Nanobody mutations against the flagellar secretion chaperone FliS

The target was FliS from Rhodospirillales: MAMDATPLRSEELLSLPPSRLVVTLYDETIGALRASIQAIHRKDIEARCNAVNSASELLATLYLCLDHEQGGEVADNLGRLYSFLIPRLQRINVYNDVETAEDAIRLLLPLRDSWHELDRQIEAGSPVSPAA

The starting nanobody, numbered sequentially like the target: QVKLQESGGGLVQPGGSLRLSCASSVPILSFLPMGWYRQAPGKQRELVAGIIYLGRIGYADSVKGRFTISRDDAKNTVFLQMNSLTTEDTAVYYCNAARLRSGGVAEYWGQGTQVTVSS

Here is the predicted structure of the unmutated complex.
Amino acid sequence: MAMDATPLRSEELLSLPPSRLVVTLYDETIGALRASIQAIHRKDIEARCNAVNSASELLATLYLCLDHEQGGEVADNLGRLYSFLIPRLQRINVYNDVETAEDAIRLLLPLRDSWHELDRQIEAGSPVSPAA
Amino acid sequence: QVKLQESGGGLVQPGGSLRLSCASSVPILSFLPMGWYRQAPGKQRELVAGIIYLGRIGYADSVKGRFTISRDDAKNTVFLQMNSLTTEDTAVYYCNAARLRSGGVAEYWGQGTQVTVSS
């Protein structure tokens, strides 16, 4: 069972480019949302609540890491999305609302893919390029 | 814009200690990773220690047990406590951080602080 669905160790994460860390954050968020759905199906209240808390904390991390002052309209739009999703995730706990979790995943996957594509472009160009 | 300023370097004897500080002009909660790299003459820059999301901390194997990274969010400062220093720790130490912006990731480096360990 060698996959590692397990999160990378801190040292491994720190060796990644920052753009790859963002992809990892998205993957962990989506994974937590999927875990909440599975917990609902098996009626595991504790697992559901832990998964929702994890997803919320990860989204809050994405929100806090935005450069709102120089991030432009894209950063503002992402901030609005995260601000919308974070409180909405409580519907998963209150109503066992699988649809809310699935909708969140549906919104996050294209963004995750966009960050992944950016990460590949950065790796192909300038892995240690100046900040911009 | 974002500025990182290191301090606390200097000359120290083997076995001694130093504490490095990195002051940020913006809240350090806004950085996805933040930490310390070092570069000795003729060598590639290497990770020393870093803080990432959810309080996760990592260390290079060569410094585990001797160095401790910490943060003070109210002062926008990250620290590196370096104990049991050896001559192999002699390097310029750089503060590094990154955060998200439109169209990518912005990465920031300080100018570096020299640490010299010699008898």

All structures and binding outcomes here are in silico predictions, not measurements.

The first round tested L32T+E107L, and the variant underperformed the starting design in silico. In the binder's CDR1, L32 had lain against target L21, V22, L25 and C65, whereas threonine kept only C65. Position 107 in CDR3 just grazed target P18 as either residue, so shortening a well-placed hydrophobic side chain was the likelier cost. The starting design remained the template.

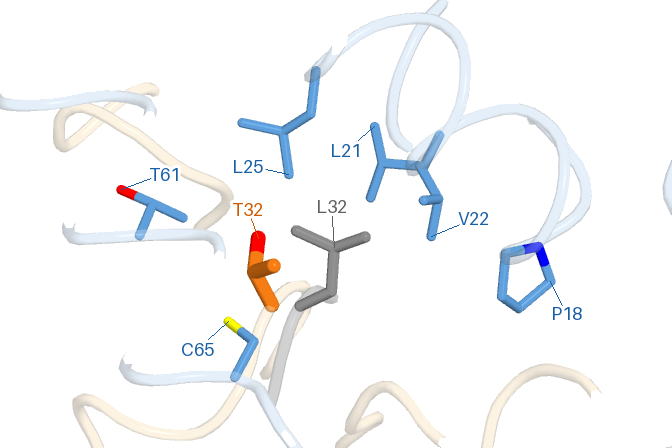
L32T is shown near target L21, V22, L25 and C65, with the old side chain gray, the new one orange and target residues blue. The close-ups each come from a single predicted structure, whose polar contacts are dashed; the text counts only contacts that most of the models share.

I52L+L100I ranked higher and became the template. In CDR2, leucine 52 retained target L13 and L14 and added S10 and L21. In CDR3, isoleucine 100 added target L66 while keeping V22, C65, W115 and the backbone hydrogen bonds to C65 and D67. Binder Y59 also gained a backbone hydrogen bond to target E11. Both swaps changed branching without changing size, and either may have improved the fit.

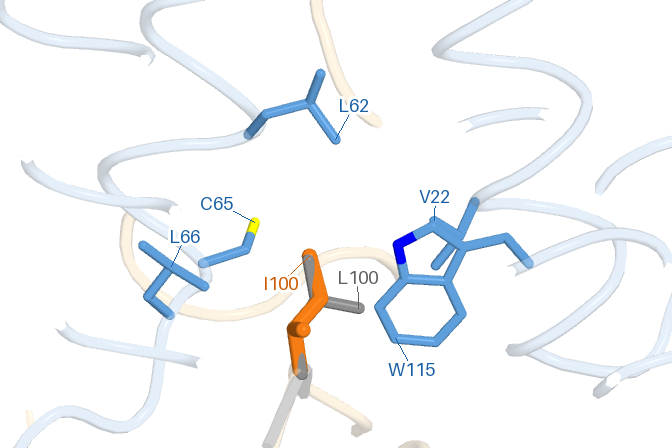
L100I is shown with target V22, L62, C65, L66 and W115.

The predicted effect of Y53I+R99L was negative. Binder Y53 in CDR2 had spanned target L21, L25, E28, L58 and T61, hydrogen-bonding to E28; isoleucine reached only T61 and L64. In CDR3, leucine 99 gave up the arginine's salt bridge to target D67 and found no lasting partner. Each mutation removed a polar interaction with an acidic residue, so both could have contributed.

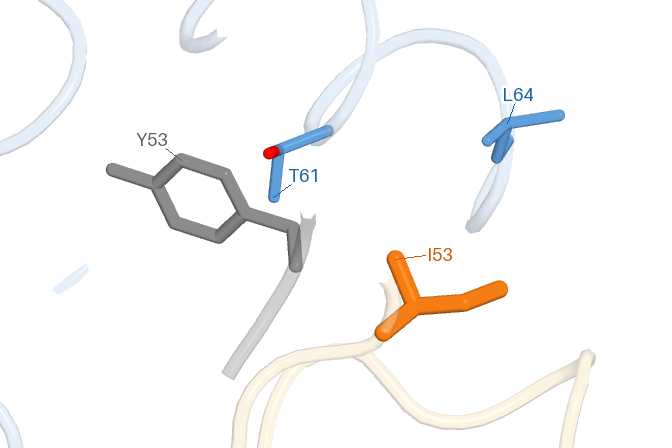
Y53I is shown beside target T61 and L64, with the old binder superposed on the new pose.

G58S+Y59R, in CDR2, was disfavored by the calculation. Serine 58 sat more closely against target E11 and L14 than glycine had, but arginine 59 lost the backbone hydrogen bond to E11, and binder L52 slipped off target S10. Although E11 is acidic, the new positive charge nearby produced no salt bridge.

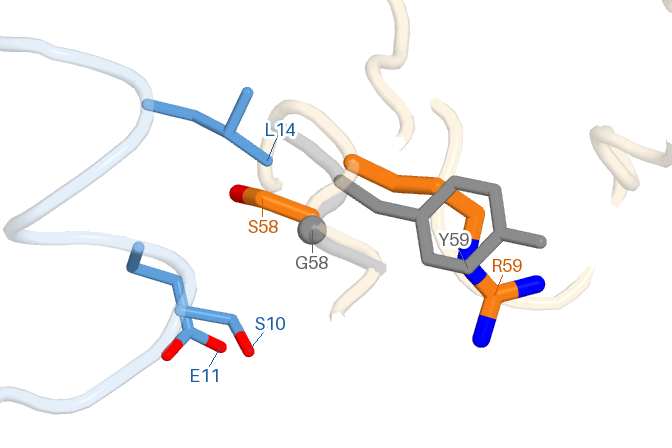
G58S+Y59R is shown with target S10, E11 and L14.

With S30D+I100D, the nanobody was much less likely to bind, by the model. Position 30 in CDR1 only skimmed target L64 and C65 before and after. Aspartate 100 kept target C65 and W115 but lost V22, L66 and both backbone hydrogen bonds. Putting a carboxylate among hydrophobic side chains was probably expensive, though S30D may have added to the loss.

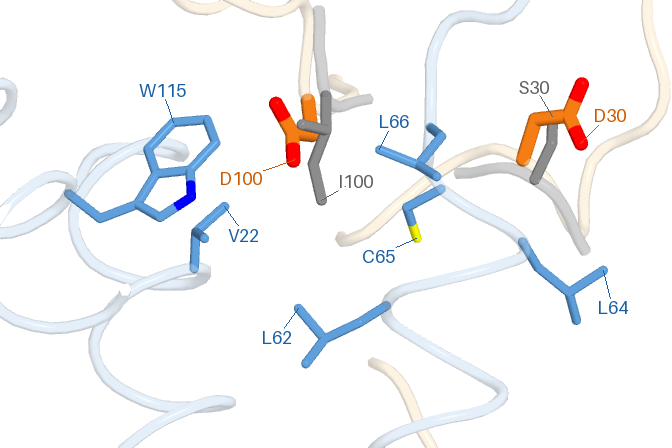
I100D and S30D are shown with target V22, L62, L64, C65, L66 and W115.

Y53Q+Y108H ranked far below the template. Glutamine can form hydrogen bonds, but at 53 it neither kept the one to target E28 nor replaced the ring's packing, merely brushing T61, L64 and C65. Histidine 108 in CDR3 lost just a faint contact with target D67. The contacts pointed mainly to the missing ring at 53.

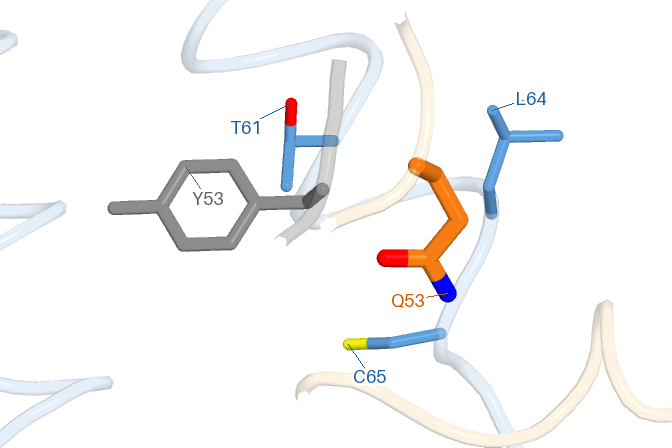
Y53Q is shown near target T61, L64 and C65, with the old binder superposed on the new pose.

The calculation strongly disfavored L54S+I57V, both in CDR2. Binder L54 had rested against target E57 and L58, and the small, polar serine held neither. Valine 57 lost the backbone hydrogen bond that isoleucine had made to target S10. Binder L32 also came away from target L21 and V22, suggesting that the disturbance spread beyond the mutated loop. New hydrogen bonds from binder R56 to target L8 and S10 did not compensate.

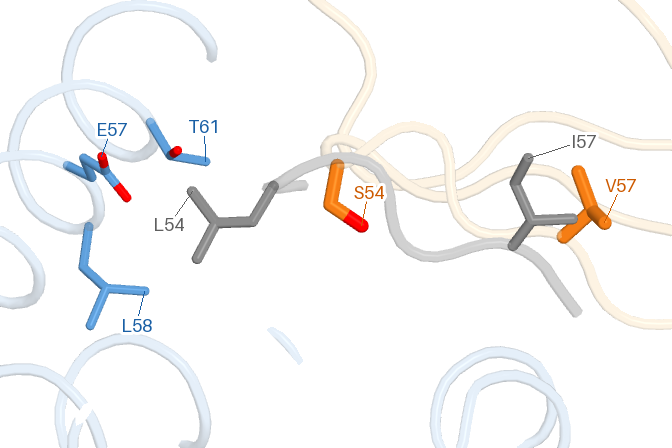
L54S+I57V is shown with target E57, L58 and T61.

Y53M+E107M underperformed by a wide margin in silico. The model could not place this variant reliably, so its contacts could not be interpreted. Binder E107 had had no persistent partner in the template, whereas Y53 had made broad contact and a hydrogen bond to target E28. Flexible methionine was plausibly a poor substitute for that rigid ring.

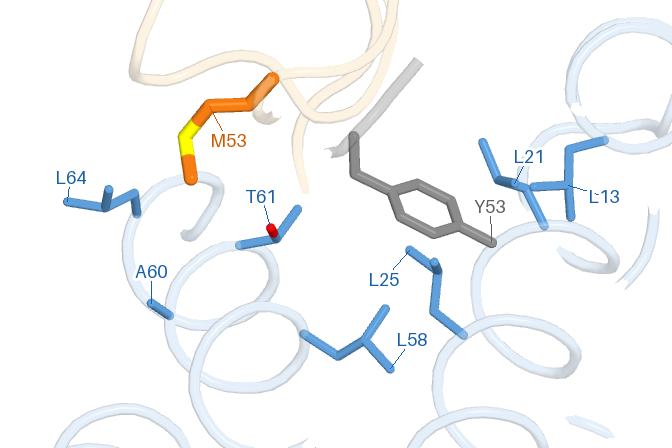
Y53M is shown with target residues including L21, L25, L58 and T61.

S30K+G104P had a large negative predicted effect. Lysine 30 lost the serine's light touch on target L64 and C65, and proline 104 in CDR3 grazed only L118, where glycine had also brushed W115. Such small losses hardly explained the result. The whole pose shifted, however, perhaps because proline restricted the loop's backbone or the new charge was poorly accommodated.

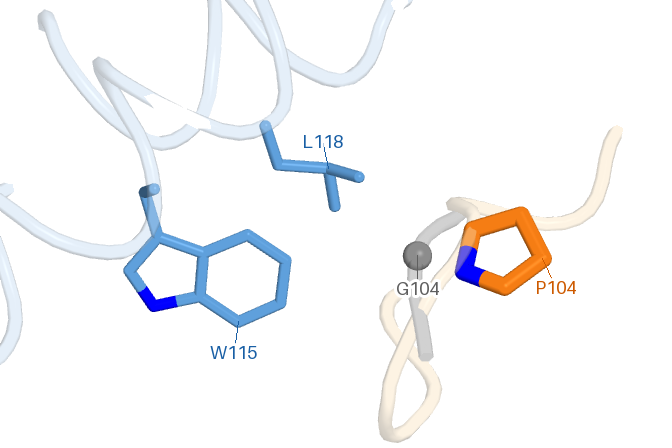
G104P is shown beside target W115 and L118.

Y53W+S102G outperformed the template in silico and replaced it. Tryptophan 53 kept target L21, L25, E28 and T61, exchanged L58 for T24, and still hydrogen-bonded to E28, as its ring NH allows. Glycine 102 in CDR3 gave up the serine's hydrogen bond to the backbone of target G71 and lay lightly along G71, V74, A75, L78 and W115. The larger ring, the more flexible loop or both may have helped. Binder Y59 lost its bond to target E11, which was evidently dispensable here.

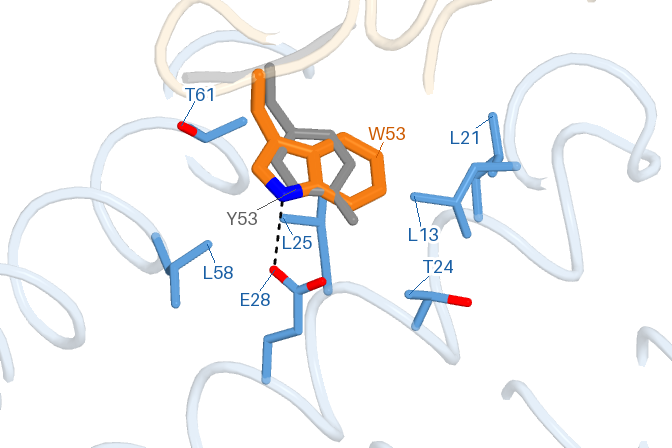
Y53W is shown with target residues including L21, T24, L25, E28 and T61.

W53Y+R56S ranked lower than this new template. The restored tyrosine hydrogen-bonded to target E28 but packed against only L25 and T61. In CDR2, serine 56 traded the arginine's salt bridge to E28 for a hydrogen bond to target S10. Because the salt bridge went too, this reversal was not a clean test of tryptophan against tyrosine.

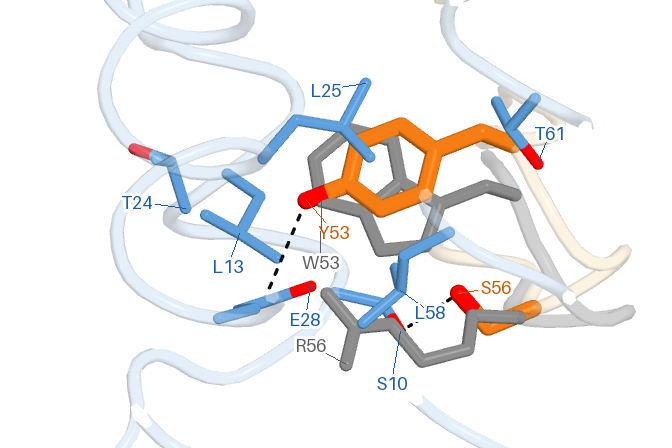
W53Y+R56S is shown with target residues including S10, T24, L25, E28 and T61.

The predicted effect of L29I+S30V was about neutral, and the template was kept. Both CDR1 positions stayed at the fringe of target L64 and C65, with small gains and losses elsewhere. Valine was tolerated at 30 whereas both variants with a charge there had fared badly, although each of those carried another suspect mutation.

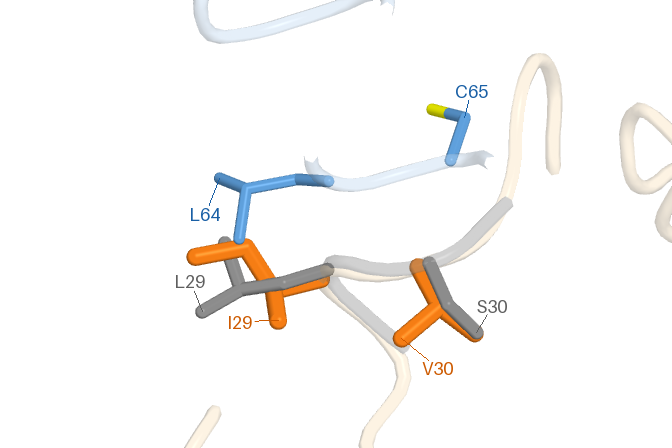
L29I+S30V is shown beside target L64 and C65.

P33A+G103F ranked level with the template and was not carried forward. Phenylalanine 103 in CDR3 settled against target V74, L111, S114 and W115, where glycine had only grazed L118. Meanwhile, alanine 33 in CDR1 loosened the proline's contact with target L21, and neighboring binder L32 lost target V22 and C65. A gain in one loop may have offset a loss in the other.

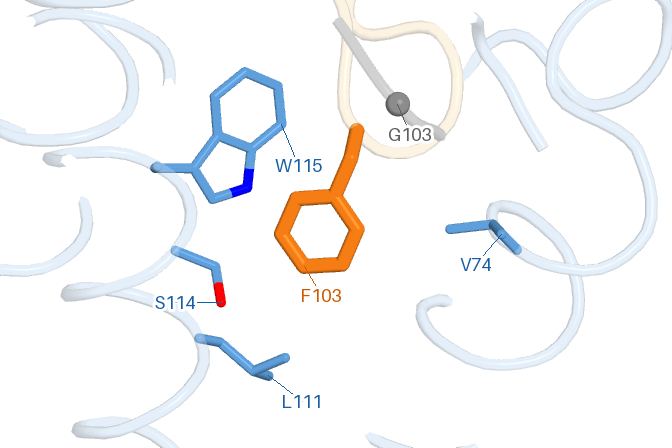
G103F is shown with target V74, L111, S114 and W115.

I100P+Y108K was about as likely to bind as the template, by the model, and was also set aside. Proline 100 kept target V22, C65 and W115 but lost L66 and the backbone hydrogen bonds, while lysine 108 lost a marginal contact with target D67. Aspartate at 100 had lost the same bonds in a far poorer variant, which suggested that nonpolar packing there mattered more than backbone pairing.

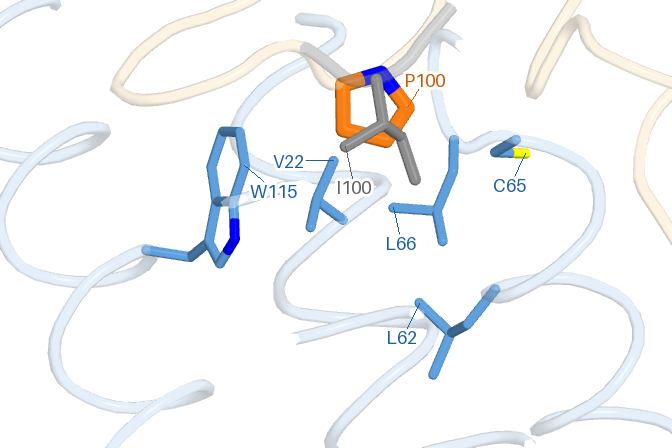
I100P is shown with target V22, L62, C65, L66 and W115.

L52F+R56M was heavily disfavored by the calculation. Phenylalanine 52 retained target L13, L14 and L21 but not S10. Methionine 56 lay against target L13 and, being uncharged, could not form the salt bridge to E28. As with R56S, losing that bridge accompanied a fall in rank, though the bulkier residue at 52 may have deepened it.

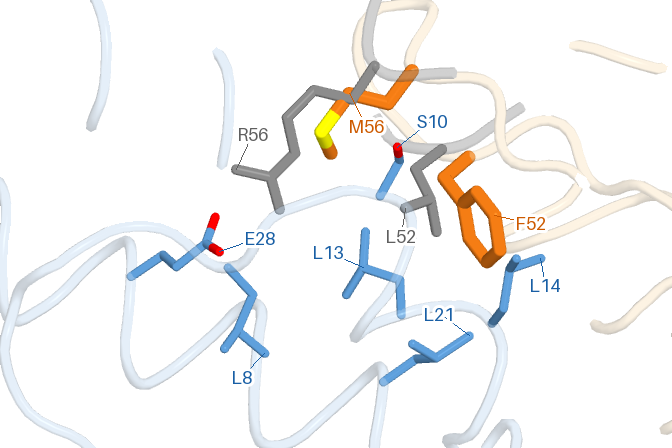
L52F+R56M is shown with target residues including S10, L13, L14, L21 and E28.

G102L+Y108H underperformed in silico. Leucine 102 made firmer contact with target V74 but lost glycine's light contacts with G71, A75, L78 and W115, and histidine 108 again let go of target D67. Since losing that faint contact had been tolerated with lysine at 108, the likelier cause was a bulky side chain holding CDR3 away from the surface.

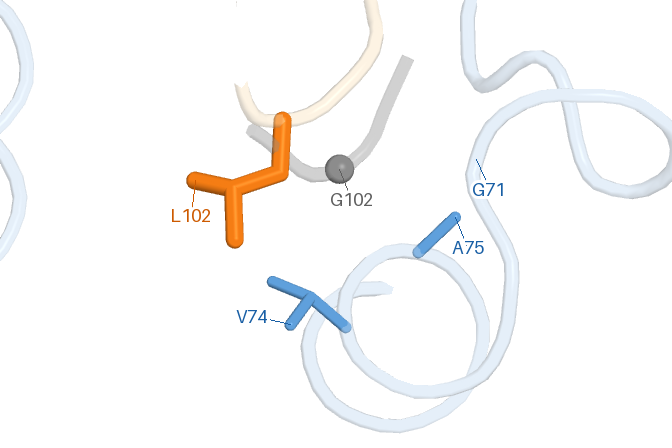
G102L is shown beside target G71, V74 and A75.

R99E+G102D ranked far lower, and the model found no dependable arrangement for the complex. Judging from the template, glutamate 99 would have replaced a salt bridge to target D67 with repulsion, while aspartate 102 would have brought a charge to the largely nonpolar surface around target V74, A75 and L78. Either could have been damaging.

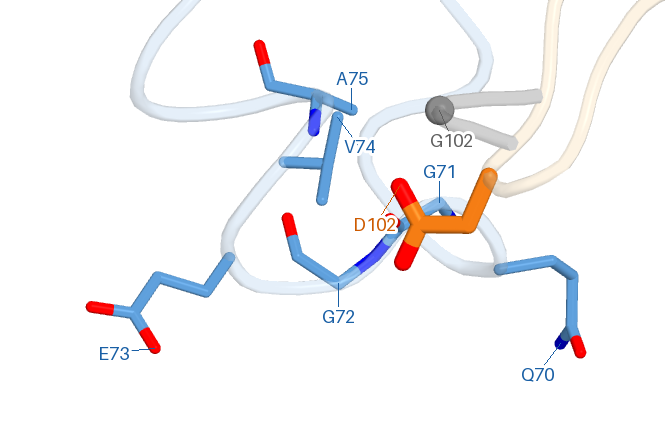
G102D is shown near target Q70, G71, E73, V74 and A75, with the variant superposed on the earlier design's pose.

The best design overall carried I52L+Y53W+L100I+S102G. It ranked far higher than the starting nanobody, and its interface was predicted with confidence.

Its sequence was: QVKLQESGGGLVQPGGSLRLSCASSVPILSFLPMGWYRQAPGKQRELVAGILWLGRIGYADSVKGRFTISRDDAKNTVFLQMNSLTTEDTAVYYCNAARIRGGGVAEYWGQGTQVTVSS

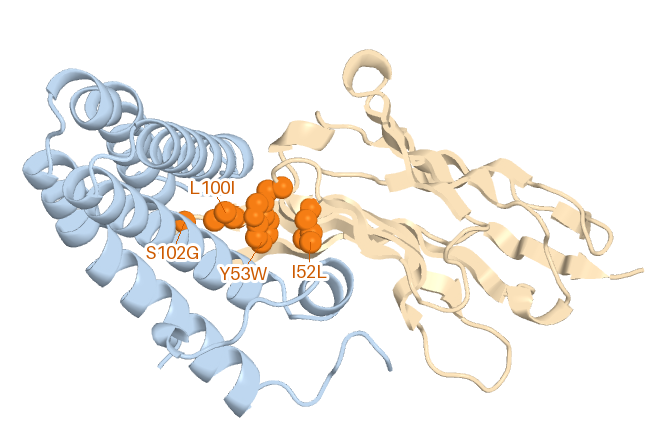
The final complex is shown with the target pale blue, the binder pale orange and side chains that differ from the start as orange spheres.

For this face of FliS, the predictions favored hydrophobic coverage flanked by positive charges facing the target's acidic residues. At binder position 53 they preferred an aromatic ring able to donate a hydrogen bond, tryptophan in the best design, lying across target L21, T24, L25 and T61 and bonding to E28. Leucines suited binder positions 32, 52 and 54, respectively covering target L21, V22 and C65, target L13, L14 and L21, and target E57 and L58. Position 100 called for a nonpolar residue against target V22, C65 and W115, with isoleucine in the best design and proline tolerated. Arginines were favored at binder 56 and 99, paired with target E28 and D67, and a small residue at 102 appeared to let CDR3 lie close to the surface.

The calculation disfavored variants that removed the ring at 53, put small polar residues at 32 or 54, replaced either of those arginines, or introduced aspartate at 100 or 102. Leucine at 102, phenylalanine at 52, proline at 104 and charge at 30 also appeared only in lower-ranking designs. Because every mutation was tested alongside another, these preferences remain inferences about predicted binding.